Student: What does the starting design look like, and how does it sit? The target is a bacterial protein containing an acyl-CoA dehydrogenase/oxidase N-terminal domain.

Target sequence: MTGSETLESVAETHLTASDILARAKDLVPVLRERAADIEAARRLPADVVELLREAGVFRMAVPVSWGGPGMTSAQQTEVVEVLANGDASAAWCAMIGMDSGIYSHDHE

Starting minibinder, 84 residues: PLDEFKRSLKEILREFMEAMKEILEEVKDDEDLHELLMKGMKIKVKMFEVFLKRLAAGGVDTEFLREMARQALEEKRRMVRERR

Computed backbone of the complex, before any changes:
Amino acid sequence: MTGSETLESVAETHLTASDILARAKDLVPVLRERAADIEAARRLPADVVELLREAGVFRMAVPVSWGGPGMTSAQQTEVVEVLANGDASAAWCAMIGMDSGIYSHDHE
Amino acid sequence: PLDEFKRSLKEILREFMEAMKEILEEVKDDEDLHELLMKGMKIKVKMFEVFLKRLAAGGVDTEFLREMARQALEEKRRMVRERR
Repeated sequence: MTGSETLESVAETHLTASDILARAKDLVPVLRERAADIEAARRLPADVVELLREAGVFRMAVPVSWGGPGMTSAQQTEVVEVLANGDASAAWCAMIGMDSGIYSHDHE
Repeated sequence: PLDEFKRSLKEILREFMEAMKEILEEVKDDEDLHELLMKGMKIKVKMFEVFLKRLAAGGVDTEFLREMARQALEEKRRMVRERR
């Protein structure tokens, strides 16, 4: 028997705590490179926000019952601290928005 | 300078938390959403002491941080409206 249609959010539910941390670490050099642009704009550019969203940062405080990764507070703090090595304002954005990533940027 | 930065950041967090309390009252009958938002508030309080030192060391403009907090509140208010 072949499988039926997969759930719409399968890709989002595959990001584990270690996946999110690894992606956050990969963003550090990108955030360092963009830090001057971020400072000049006095906001996070939309493409930087999208990179954070794709890493799973805005879902890391979302519980499993809401489709989130089920991270502990220690794991969430580690991710925010890693991002701060790249850019402190991006880490602030992650901390302030870590439980709000249910809606995408393109929702109208 | 450090004490002034800390005071400003505490004010920003306090303002954010007061606005979140208003949002929580608006959704008190939505048990699942209320619990989600409450847990998010608790995590931010827990992180504040750790994160304060990193922000102070980075010299980040506090007005920039305030704008991000305002945007996060706007997104939460939009989510509440759409869930209604």

Tutor: All structures and binding effects here are computed, and none is measured. The binder lays three helices against a mostly helical surface. Helix 1 reaches target W92 and I96, helix 2 runs from target W66 past M98 and M95 to N85, and helix 3 crosses target R43, W92 and Y103. The contact is largely nonpolar, with salt bridges from binder K44 and K76 to target D99.

Student: The first step makes the binder replacements E75D+K76Y. Which binds more strongly, the variant or the start?

Tutor: Neither; they are predicted to be about equivalent. Binder Y76 trades lysine's salt bridge for a hydrogen bond to target D99 and lies against target S100, which may compensate. Shortening binder E75 removes only a faint contact with that serine. The start remains the incumbent, our best design so far.

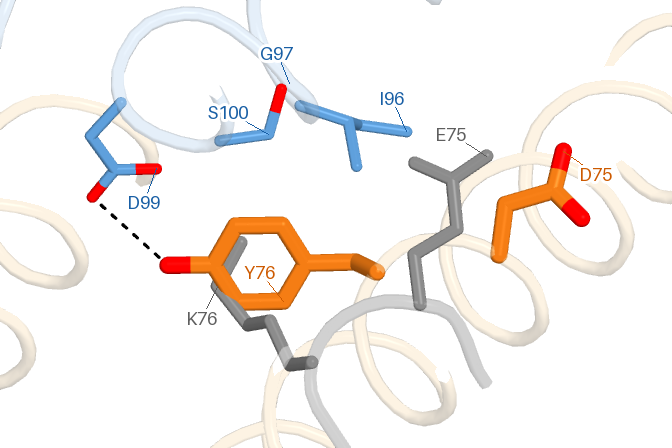
Binder K76Y and E75D near target I96, D99 and S100, with old side chains gray, new ones orange and target residues blue. These views use one predicted model apiece and draw its polar contacts as dashes; the description keeps to bonds found in a majority of the models.

Student: Could L13F+I43T boost binding?

Tutor: Yes, the predicted gain is large, and this becomes the incumbent. Binder T43 keeps isoleucine's contacts with target S73 and M98, and its hydroxyl adds a hydrogen bond to the serine. Binder F13 just reaches target W92, where leucine had no steady contact. A polar partner for the serine and extra aromatic bulk could both help, but their effects are not separated.

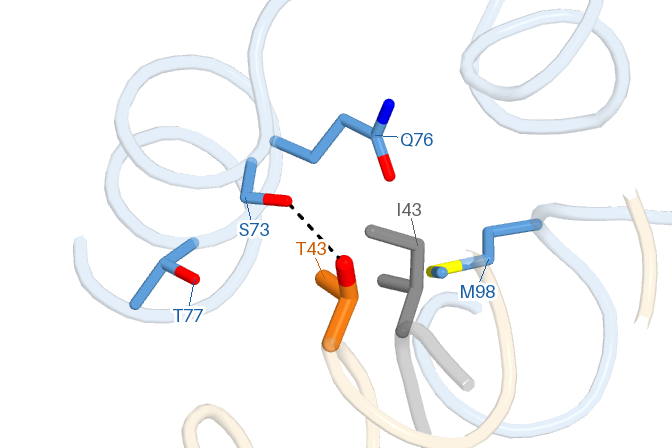
Binder I43T with target S73, Q76, T77 and M98.

Student: Is K44F+L55Y+R83F an improvement on the incumbent?

Tutor: No, it is a predicted setback. Binder F44 lies against target M95 and I96 but cannot keep lysine's salt bridge to D99. Binder F83 touches target Y103 without arginine's hydrogen bond to its backbone, while binder Y55 extends its reach to target A84. The added nonpolar contact perhaps fails to repay the lost polar bonds.

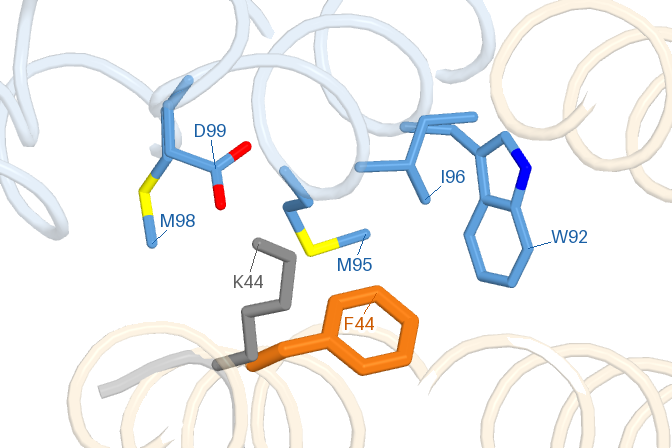
Binder K44F with target M95, I96, M98 and D99.

Student: If we make A69F, do we lose affinity?

Tutor: Yes, predicted affinity falls. Binder A69 only grazes target W92 and I96. Phenylalanine presses against both, but binder F16 loses its contact with target I96, suggesting that the ring crowds its neighbours.

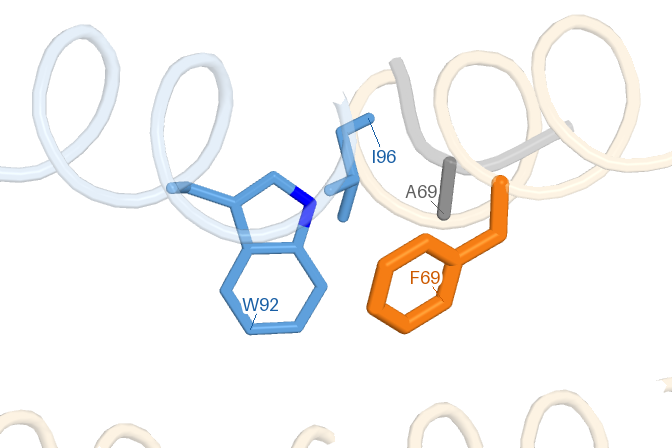
Binder A69F with target W92 and I96.

Student: How does V60I+F64G rank against the incumbent?

Tutor: They look equivalent in the predictions. Binder I60 firms up a weak contact with target A88, while glycine gives up most of binder F64's contact with target R42, R43 and S89. The changes may offset each other, or the ring may contribute little.

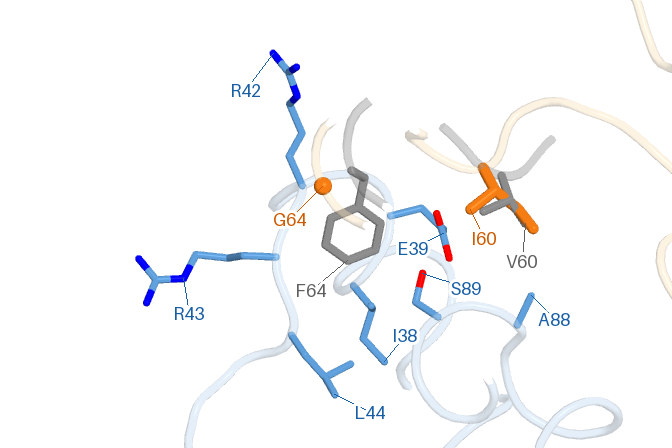
Binder V60I and F64G with target R42, R43, A88 and S89.

Student: Could A69L strengthen binding?

Tutor: No, it is expected to weaken it. Like phenylalanine, leucine turns alanine's light touch on target W92 and I96 into fuller contact. The contacts alone do not explain the loss, though limited room would fit both results.

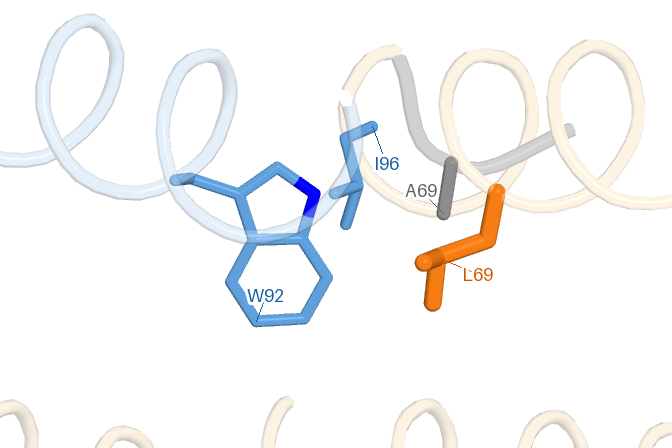
Binder A69L with target W92 and I96.

Student: Does K76M improve on the incumbent?

Tutor: No, it is predicted to be on par. Methionine stays against target Y103 but drops lysine's salt bridge to target D99 and hydrogen bond to the I96 backbone. Those bonds seem dispensable, possibly because binder K44 also pairs with the aspartate.

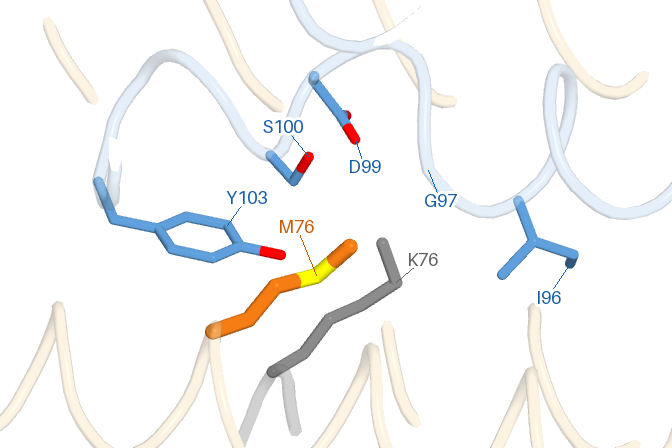
Binder K76M with target I96, D99 and Y103.

Student: Would D30M+K76R cost affinity?

Tutor: No, predicted affinity is kept. Binder R76 reproduces lysine's interactions with target I96, D99 and Y103, as another long, positive side chain might. Binder position 30, in a loop, has no steady target contact either way.

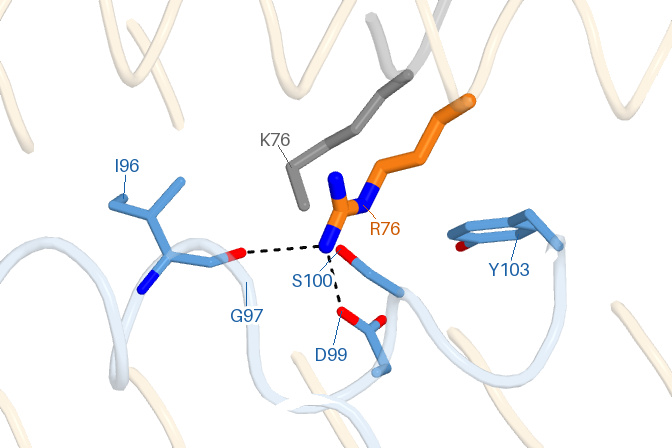
Binder K76R with target I96, D99 and Y103.

Student: Which is stronger, the L37H variant or the incumbent?

Tutor: The variant is predicted to be stronger and takes over. Binder L37 only brushes target D99, I102 and Y103, whereas histidine's polar ring hydrogen-bonds to Y103. Binder K44 also gains hydrogen bonds to the backbone of target M95 and I96. This single replacement suggests that a polar partner suits the spot better than loose nonpolar contact.

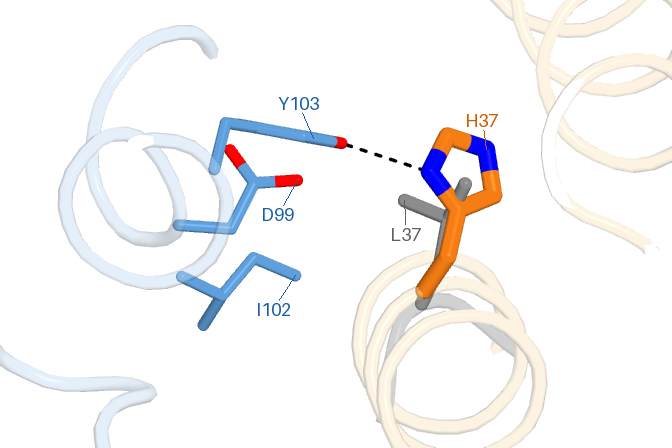
Binder L37H with target D99, I102 and Y103.

Student: Might E35G+M47A+M79A boost binding?

Tutor: No, predicted binding stays level. Binder M47 spans target Q76, T77, V80, M95 and M98, and alanine retains only M95. Binder A79 still touches target Y103, and binder position 35 has no steady contact before or after. The contacts do not explain why so much can go at no apparent cost.

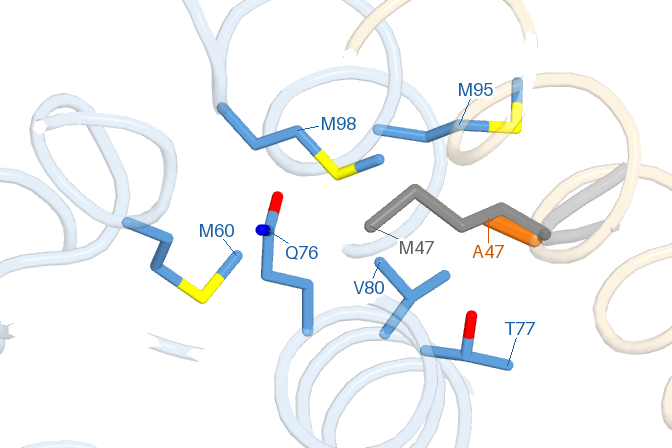
Binder M47A with target Q76, T77, V80, M95 and M98.

Student: Is D30Q+A69Q+A72N an improvement?

Tutor: No, the predictions put it behind. Binder N72 keeps alanine's contact with target I96 and adds a hydrogen bond to its backbone. Binder Q69 still only skims target W92 and I96, and binder Q30 stays clear of the target. Larger polar groups may be costly to fit beside this nonpolar patch, though no single replacement can be blamed.

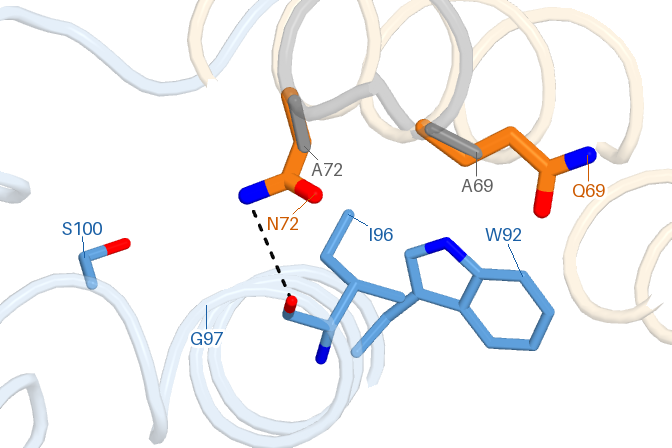
Binder A72N and A69Q with target W92 and I96.

Student: Do we lose affinity with F13L+K44R?

Tutor: Yes, predicted affinity falls sharply. Binder R44 preserves lysine's interactions, including the salt bridge to target D99. Binder F13 rests against target M95 in the incumbent, and leucine loses that contact. Farther off, binder M68 leaves target W92, and binder M79 and R83 lose interactions with target Y103. Together with the second step, this hints that F13 matters, but arginine's bulk could also be responsible.

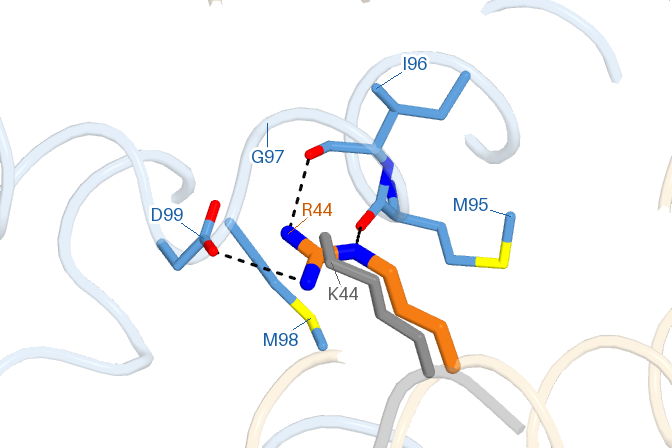
Binder K44R with target M95, I96, M98 and D99.

Student: How does F51L+R54Y+Q71E compare with the incumbent?

Tutor: It appears stronger in the predictions and becomes the incumbent. Binder F51 touches target A88, A91 and W92; leucine instead settles among V80, A91 and M95, while binder L55 picks up A88 and W92. Binder Y54 exchanges arginine's salt bridge to target E81 for a hydrogen bond and also covers target A84. Binder position 71 makes no steady contact. A better fit along helix 2 is plausible, but the credit belongs to the set.

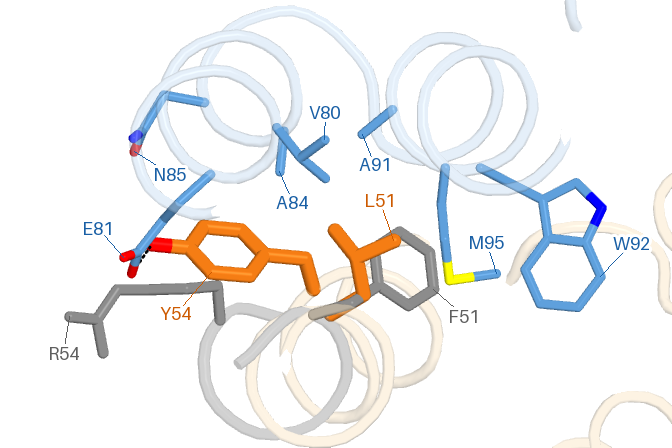
Binder F51L and R54Y with target V80, E81, A84, A91, W92 and M95.

Student: Could F48T+M68E raise affinity?

Tutor: No, it is expected to stay level. Binder T48 loses most of phenylalanine's contact with target W92. Binder E68 gives up methionine's contacts with target S89 and W92, but forms a salt bridge with target R43 and a hydrogen bond to the target's L44 backbone. Polar gains may balance nonpolar losses.

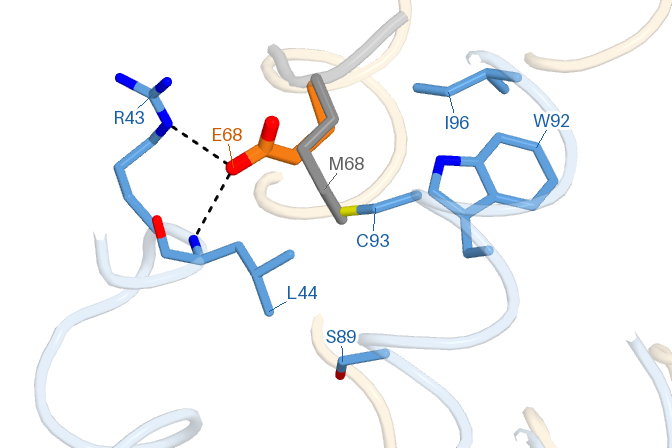
Binder M68E with target R43, L44, S89, W92 and C93.

Student: Is M20E+F64R better than the incumbent?

Tutor: No, it is modelled as on par. Binder R64 trades some of the ring's contacts for a salt bridge to target E39 and hydrogen bonds to target S89 and the backbone of I38 and A41. However, binder E20 puts negative charge near target D99, which methionine only grazed, and binder D61 loses its salt bridge to target R42. These effects may cancel.

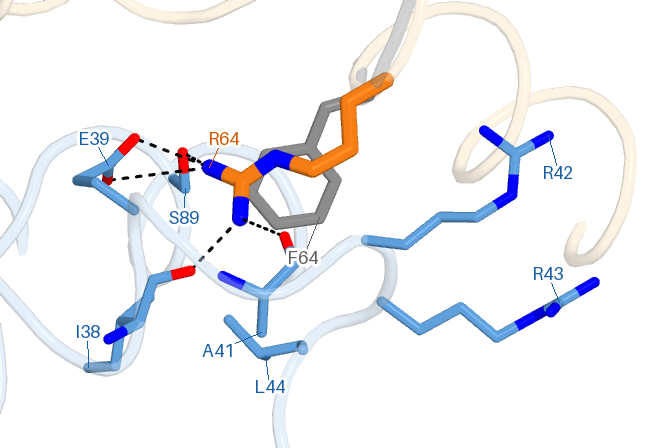
Binder F64R with target I38, E39, A41, R42 and S89.

Student: If we make K53R+A69V, does affinity drop?

Tutor: No, computed affinity holds. Binder R53 turns lysine's faint contact with target E81 into a salt bridge, and binder V69 sits more firmly than alanine against target W92. Valine may be small enough to fit where leucine and phenylalanine fare poorly, or the salt bridge may mask a cost.

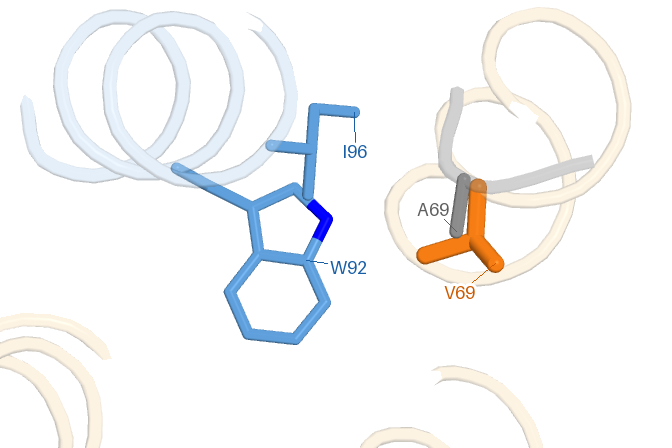
Binder A69V with target W92 and I96.

Student: Which design is best overall?

Tutor: The incumbent from step thirteen, carrying L13F+L37H+I43T+F51L+R54Y+Q71E. It is predicted to bind far better than the start, with a confidently modelled interface.

Final sequence: PLDEFKRSLKEIFREFMEAMKEILEEVKDDEDLHELHMKGMKTKVKMFEVLLKYLAAGGVDTEFLREMAREALEEKRRMVRERR

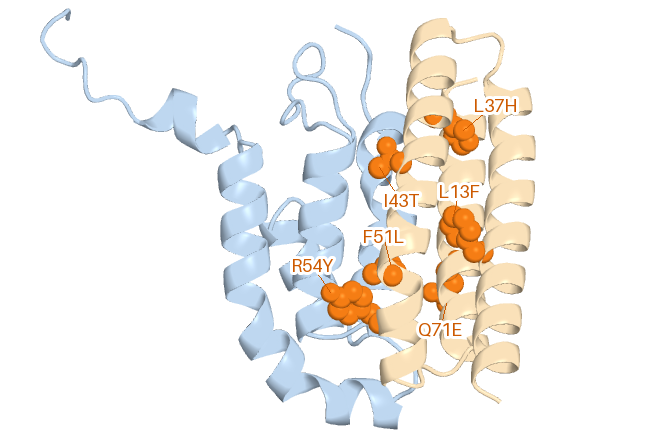
The final complex, with the target pale blue, the binder pale orange and side chains that differ from the start as orange spheres.

Student: So what does this target want from a binder?

Tutor: The predictions favor nonpolar cover for target W92, M95 and I96, supplied by binder residues including F13, F16, L51, L55 and L65. Around it they favor hydrogen-bonding side chains: binder H37 for target Y103, T43 for target S73 and Y54 for target E81. Binder K44 for target D99 and R83 for the target backbone near Y103 also look worth keeping. Of these, only H37 has support from a lone replacement.

Binder positions 64 and 76 appear tolerant, and even the extensive contact of binder M47 may be optional. The predictions favor keeping binder position 69 small, avoiding leucine and phenylalanine there. More tentatively, they argue against larger polar residues at binder 69 and 72 together, against shrinking binder F13, and against trading the polar bonds of binder K44 and R83 for aromatic rings.